# Mutating a minibinder against Mp1p-like protein 3

The surface this minibinder covered on Mp1p-like protein 3, from Talaromyces marneffei, had two parts. One was an extended stretch near the target's N terminus, where a binder strand could pair backbone to backbone. The other was a neighbouring helical face that mixed hydrophobic, polar and charged side chains.

Target sequence: MKFLPTLIIFGLSAQALGSSYVDYHATKDRRDIHIYELVISGIRDLLDQLNLDIHNYTGGDPSYLLADFERIMHTINQGIPIIRSQPSLDDNETGLFIHYVQIKFEDPIRWAIEALIKKRDSLVTAGFGSPILQSLQRLEVAFEDLRDTVSEQIVRERINFFNAVFNEVVILVLQRGITAFAGPIPTSTGASTASTTIAPPTFTGATSIN

Starting binder, 69 residues: LEVFVFKEDDKVWFYFFRKRDNGARLVRVRLDDIRDRFRFDIRPDRDGDRAFVRVRDGDRVIRFRVRLR

This is the structural model for those sequences.
Amino acid sequence: MKFLPTLIIFGLSAQALGSSYVDYHATKDRRDIHIYELVISGIRDLLDQLNLDIHNYTGGDPSYLLADFERIMHTINQGIPIIRSQPSLDDNETGLFIHYVQIKFEDPIRWAIEALIKKRDSLVTAGFGSPILQSLQRLEVAFEDLRDTVSEQIVRERINFFNAVFNEVVILVLQRGITAFAGPIPTSTGASTASTTIAPPTFTGATSIN
Amino acid sequence: LEVFVFKEDDKVWFYFFRKRDNGARLVRVRLDDIRDRFRFDIRPDRDGDRAFVRVRDGDRVIRFRVRLR
Repeated sequence: MKFLPTLIIFGLSAQALGSSYVDYHATKDRRDIHIYELVISGIRDLLDQLNLDIHNYTGGDPSYLLADFERIMHTINQGIPIIRSQPSLDDNETGLFIHYVQIKFEDPIRWAIEALIKKRDSLVTAGFGSPILQSLQRLEVAFEDLRDTVSEQIVRERINFFNAVFNEVVILVLQRGITAFAGPIPTSTGASTASTTIAPPTFTGATSIN
Repeated sequence: LEVFVFKEDDKVWFYFFRKRDNGARLVRVRLDDIRDRFRFDIRPDRDGDRAFVRVRDGDRVIRFRVRLR
């Protein structure tokens, strides 16, 4: 199955946007960013495997999760020189790629970190609290290296926008996992009854229509 | 203020990015069930602290507001 997003890039100063009206029909302009996308999708596939393995963990030896982290970091590190070898992206390609990165990384990283936090007690009991913490810290460094490499390849005027997106959907989420695993070992207590702690995320969700 | 709009299948994504001297603000909004042909209008307020968005997809009109501060 193949589908490609239609891109509309609309970067203007606040004064230029004073009252803007755009009648938009889907555009056809896409450049060949295929190699960039292959690197990102390869990482996404391993994030999907990590998510499956976290979901299936119910206790016992979690060493397979550490192997998943190692595969992700290895694939990131292999992708960095591949991205560096590609032609730099023009403004249209930059926007398409930033969106692709968000779409591929946001959900699986959020799901993986949320699932790890939920299973923290089991992982700590298995003796893997510190190894998971170390894996998350190394994964953050690898993703930061990827972010910085992509920033070398995109339009200069969009680097701050890209970094904001990447940090929100990847880096800050990983840091929440790191914080949870660096914290004190909780006392073993009974079930938390349906406690809903909604600290709204710093981003406006995809269904934010009011 | 920079605004990026992406259409993917039946979804439209809006990214609102503003860098000020004291930091940056990113707001991301996704609308679902939008057809290929649609219109939108984006109006920042005079201080640039908010932006008002209207999306029209045939007879369907969606309005929302984002905080950029």

All structures and binding effects described here were computed, not measured. Each round added mutations to the working design, the best so far, and was compared with it. Because mutations came in groups, explanations for individual residues are inferences.

## Round 1: R28->H/F40->D

With histidine at binder position 28 and aspartate at 40, the design ranked far worse than the start. Binder R28 had hydrogen-bonded to target Q102 and formed salt bridges with E106 and E168, while binder F40 rested against target V22. Histidine is shorter and mostly neutral, and aspartate is a poor partner for valine, so either could have hurt. The variant had no reliable pose in which to check this.

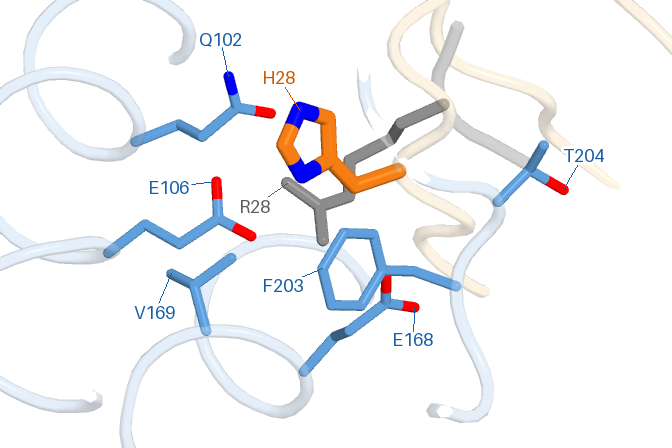
R28->H overlaid on the earlier pose near target Q102, E106 and E168, with the old side chain gray, the new one orange and target residues blue. Each close-up shows one of several predicted models, with close polar atoms joined by dashes; the text follows the consensus of the predictions, so the two can differ.

## Round 2: F4->I/R39->I/F40->L

These three aliphatic replacements made the modelled interface deteriorate sharply. Binder F4 had touched target I9, R158 and F161, and binder R39 had paired with target D23. The new contacts were uncertain, but the loss of aromatic rings and a charge suggested that hydrophobicity alone was not enough.

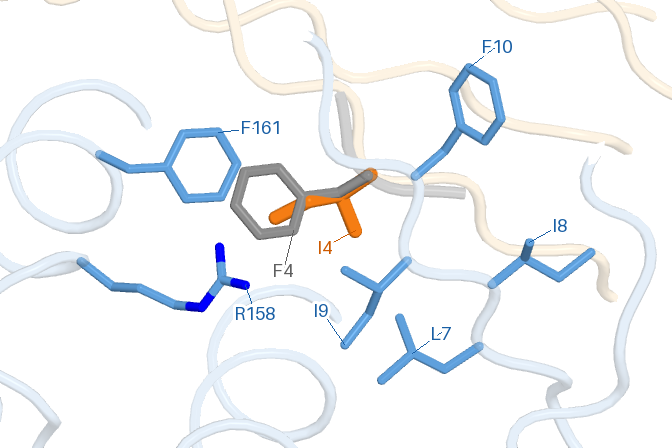
F4->I beside target I9, R158 and F161.

## Round 3: F4->E/L26->F

Glutamate at 4 with phenylalanine at 26 was expected to reduce affinity greatly. Binder L26 had nestled against target F161, A164 and V165, where a ring might have been too bulky, and E4 brought charge to a largely hydrophobic contact. No dependable pose emerged.

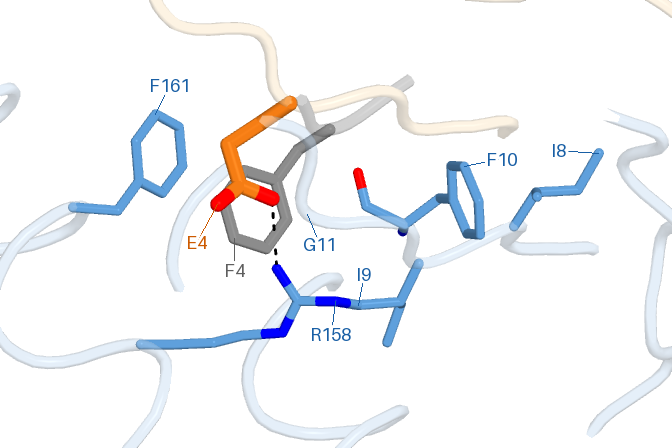
F4->E near target I9, R158 and F161.

## Round 4: L26->F/R28->W

Placing aromatics at both 26 and 28 also ranked far worse. The binder could not be placed with confidence. Tryptophan cannot reproduce arginine's salt bridges to target E106 and E168, and two large rings on the same face of a strand may have crowded the target's helices.

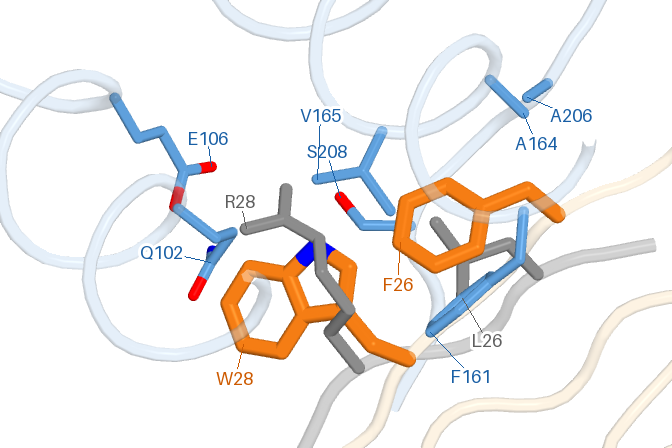
L26->F/R28->W with target Q102, E106, F161, A164 and V165.

## Round 5: L26->I/R28->E/R30->N

The modelled interface deteriorated badly with these three mutations in the binder's third strand. Binder R30 had made no persistent target contact, whereas E28 put a negative charge at a position that had faced target E106 and E168. Repulsion was a plausible cause, although the new arrangement was unresolved.

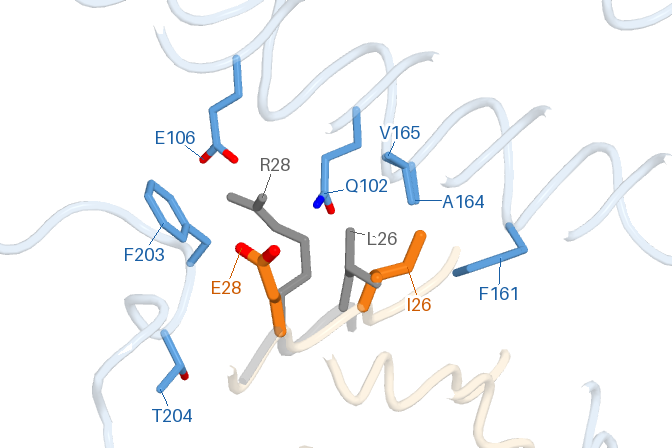
L26->I/R28->E overlaid on the earlier pose near target Q102, E106, F161 and V165.

## Round 6: F4->A/L26->V

Shrinking positions 4 and 26 gave a far worse ranking. Both original side chains had leaned on target F161, and the smaller ones probably covered it less well. There was no trustworthy pose to confirm that.

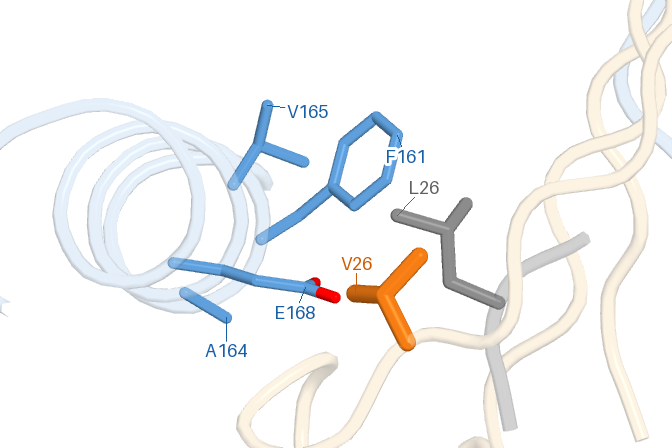
L26->V beside target F161, A164, V165 and E168.

## Round 7: L26->M/R39->N/F40->I

This combination was expected to reduce affinity substantially, so the start remained the working design. Asparagine gave up the charge that paired with target D23, while methionine and isoleucine reshaped the side chains facing target V165 and V22. With the binder's placement uncertain, these effects could not be separated.

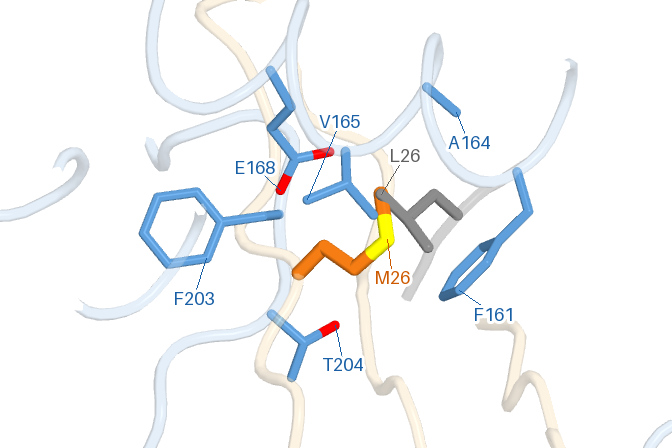
L26->M overlaid on the earlier pose near target F161, A164 and V165.

## Round 8: F4->L/R28->K

With leucine at 4 and lysine at 28, the modelled interface improved, and both entered the working design. The pose shifted. Where binder F4 had met target I9, R158 and F161, L4 met F10, G95, I98 and F161. Binder K28 kept the hydrogen bond to target Q102 and the salt bridges to E106 and E168.

Elsewhere, binder E2 gained contact with target F161, and binder F6 with target L96. Binder Y15 lost its hydrogen bond to target Q102 and its contact with V165, and binder L26 left target F161. Leucine may have allowed a better seating between the target's strand and helices while lysine preserved the charge pairing.

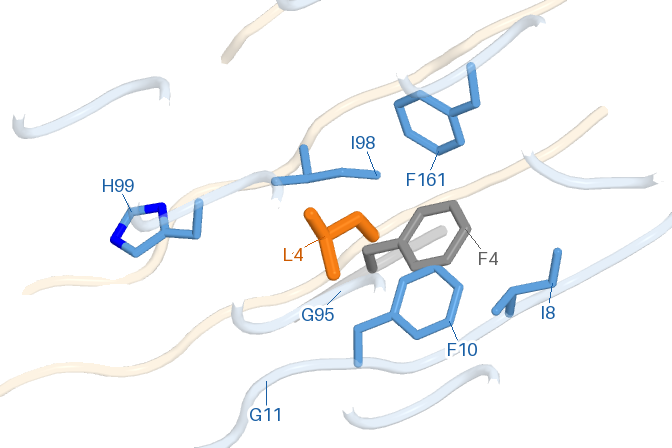
F4->L among target F10, G95, I98 and F161.

## Round 9: V5->T/Y15->V/F40->Q

These three mutations ranked far worse than the new working design. Binder Y15 had hydrogen-bonded to target H99 and lain against Q102 and F161, a reach that valine lacks. Binder F40, by then against target I9, became polar, as did the lightly engaged V5. The resulting contacts could not be assigned.

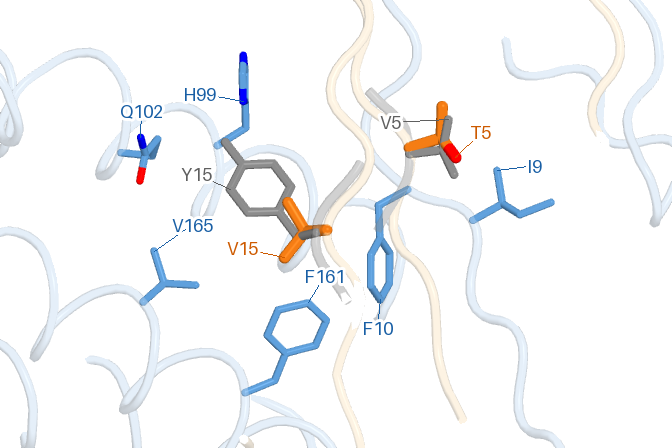
V5->T/Y15->V overlaid on the earlier pose near target I9, H99, Q102 and F161.

## Round 10: L4->T/D36->E

Threonine at 4 and glutamate at 36 caused the modelled interface to deteriorate severely. No convincing pose remained. Since binder D36 had lacked a stable contact, the likelier cause was putting a short polar residue where leucine had met target F10, I98 and F161.

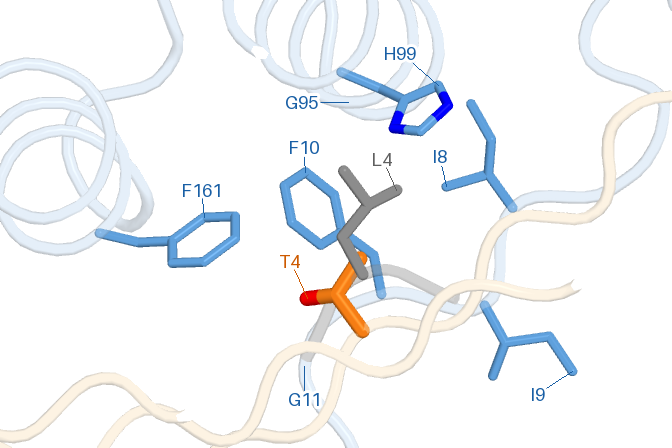
L4->T near target F10, G95 and F161.

## Round 11: V3->W/Y15->L/K19->T

A large reduction in affinity was expected from this trio. Leucine could not supply the hydrogen bond from binder Y15 to target H99, threonine shortened the side chain that touched target N160, and tryptophan added bulk where binder V3 had only grazed the target. The pose was too uncertain to tell which mattered.

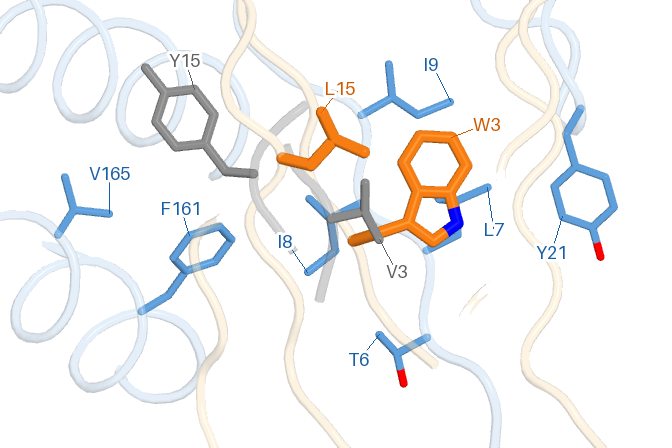
V3->W/Y15->L overlaid on the earlier pose near target I8, I9, F161 and V165.

## Round 12: L4->S/V5->F/F40->Y

The design with serine at 4, phenylalanine at 5 and tyrosine at 40 ranked far worse. It had no well-defined placement. As with threonine, serine probably left the hydrophobic site of binder L4 underfilled, though the larger residues near the target's strand may have contributed.

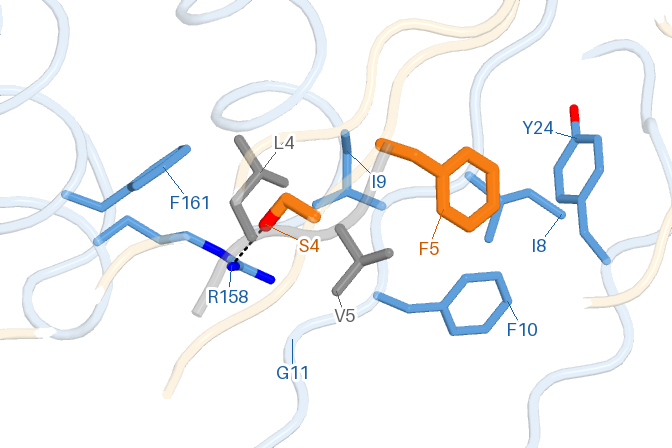
L4->S/V5->F with target I8, I9, F10 and F161.

## Round 13: E2->Q/R39->K

Glutamine at 2 with lysine at 39 was expected to enhance affinity, and both were carried forward. Binder E2 had formed a salt bridge with target R158 and touched I8 and F161. Q2 hydrogen-bonded to target R158 and the backbone of E157 while staying against F161. An amide can donate as well as accept hydrogen bonds, which may have suited this spot.

At binder position 39, a salt bridge to target D23 gave way to contact with Y21. The ranking therefore rose even though both mutations gave up salt bridges.

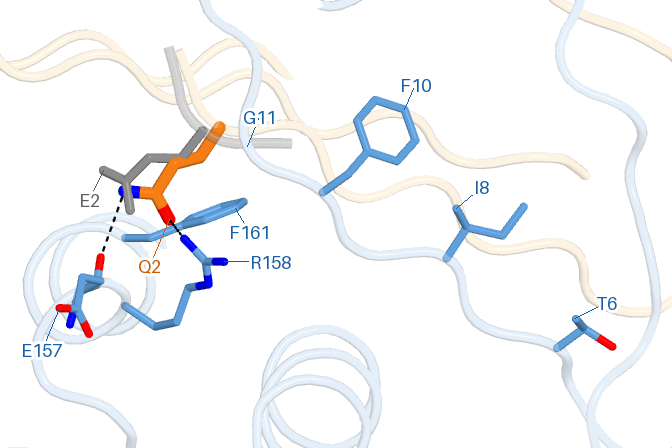
E2->Q beside target E157, R158 and F161.

## Round 14: V3->I/K28->R/K39->R

Isoleucine at 3 with both arginines restored ranked worse and was not kept. The backbone hydrogen bond from binder position 3 moved from target F10 to I9, and position 39 lost target Y21 without finding a lasting partner. Binder R28 retained lysine's polar contacts, and Y15 regained its hydrogen bond to target Q102. The cost may thus have lain in the strand pairing or at 39.

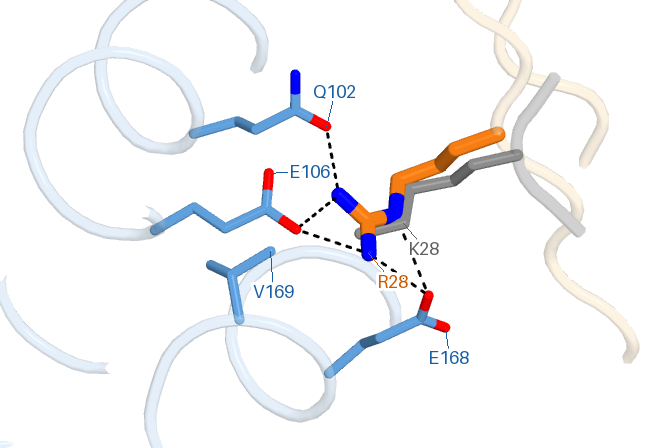
K28->R with target Q102, E106, E168 and V169.

## Round 15: D9->E/Y15->F/V29->F

The modelled interface deteriorated greatly under these mutations, leaving no credible pose. F15 kept the ring but lacked the hydroxyl for bonding to target H99. Binder D9 had only brushed target K2, and binder V29 had no regular contact, although a larger residue there might have disturbed the binder's own fold.

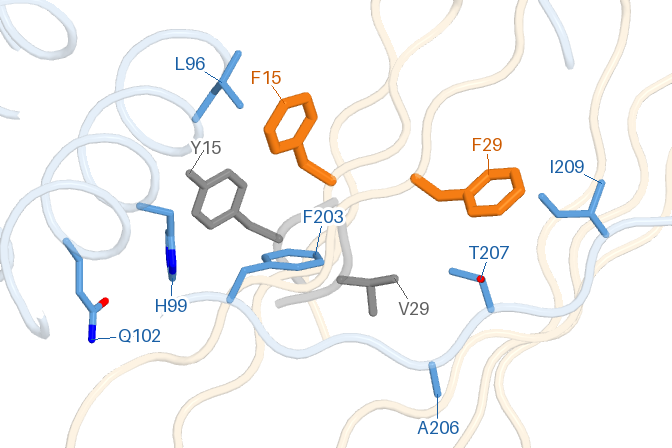
Y15->F/V29->F with target L96, H99 and Q102.

## Round 16: E8->D/V12->L/K19->E

Aspartate at 8, leucine at 12 and glutamate at 19 ranked better, and this became the working design. Binder E8 had scarcely reached target H99, whereas the shorter D8 sat against it and formed a hydrogen bond. Binder E19 kept lysine's contact with target N160 and added a hydrogen bond.

Binder L12, like valine before it, made no sustained contact. Binder W13 gained target Q102, while Y15 stopped resting on target H99 but still hydrogen-bonded to it. Well-placed carboxylate acceptors were a plausible source of the gain.

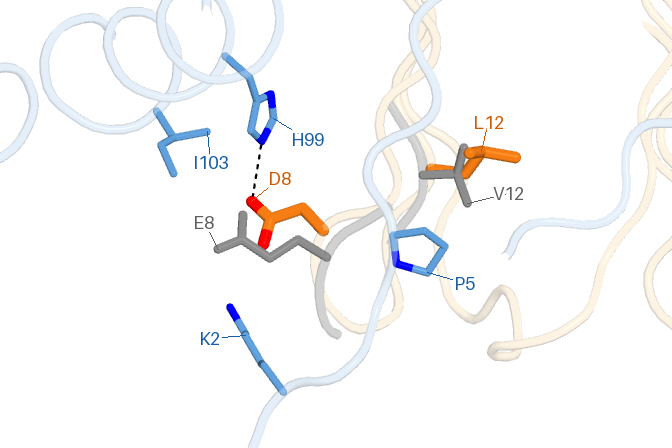
E8->D/V12->L with target K2, P5, H99 and I103.

## Round 17: L1->I/V5->A/Y15->I

These aliphatic mutations were expected to reduce affinity sharply. Binder positions 1 and 5 touched the target only lightly before and after. I15 still met target F161 but lost tyrosine's hydrogen bond to H99 and contact with Q102. Binder D8 also lost target H99, and binder K28 its hydrogen bond to target Q102, suggesting that tyrosine had supported the surrounding polar network.

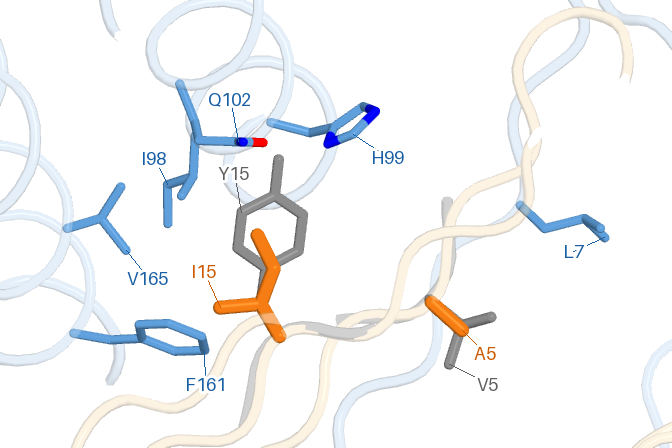
Y15->I/V5->A with target L7, H99, Q102 and F161.

## Round 18: E19->I/R54->K

With isoleucine at 19 and lysine at 54, the design ranked far worse. Binder I19 touched target N160 but no longer hydrogen-bonded to it, and position 54 had no consistent contact in either form. Binder D8 also sat less closely against target H99. New backbone hydrogen bonds from binder V3 and V5 to target G11 and I9 apparently did not compensate, though the contacts only partly explained so large a drop.

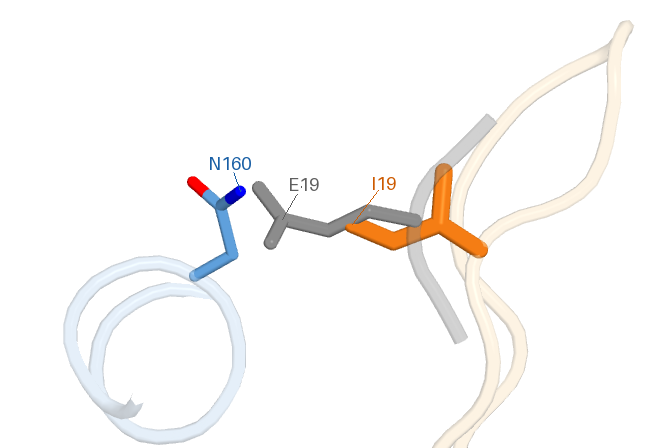
E19->I beside target N160.

## The final design and what the target wants

The best design came from round 16 and ranked far better than the start, with a confidently predicted interface. It carried E2->Q/F4->L/E8->D/V12->L/K19->E/R28->K/R39->K.

Final sequence: LQVLVFKDDDKLWFYFFRERDNGARLVKVRLDDIRDRFKFDIRPDRDGDRAFVRVRDGDRVIRFRVRLR

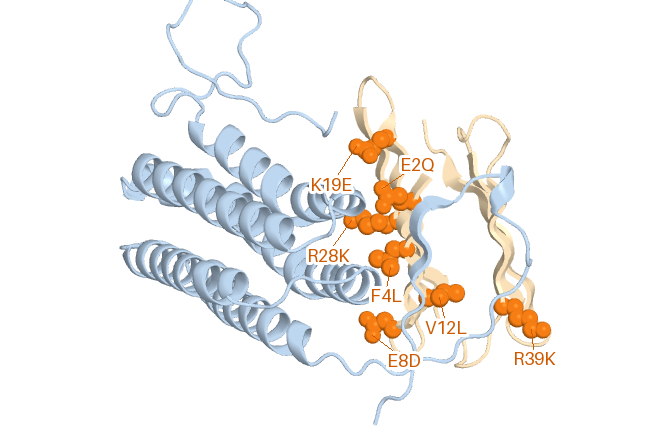
The final complex, with the target pale blue, the binder pale orange and side chains that differ from the start as orange spheres.

The predictions favored hydrophobic cover around target F161: leucine at binder position 4, reaching target G95 and I98, supported by binder F17 and by L26 over target A164 and V165. At binder position 15 they favored tyrosine, whose ring met target F161 and Q102 while it hydrogen-bonded to H99. Binder F6 and W13 also flanked target H99 but, like F17, were never varied.

Around this centre, the favored binder had an amide at 2 for target E157 and R158, carboxylates at 8 and 19 for target H99 and N160, and a positive charge at 28 for target E106 and E168. Toward the target's N terminus, binder R37 paired with target D23, K39 met Y21, and F40 covered I9 and V22.

The predictions disfavored designs with small, polar or beta-branched residues at 4, neutral or acidic ones at 28, threonine or isoleucine at 19, or any tested replacement of Y15, L26 or F40. None of these mutations was tested alone, so the patterns that recurred across several rounds are the safest guide.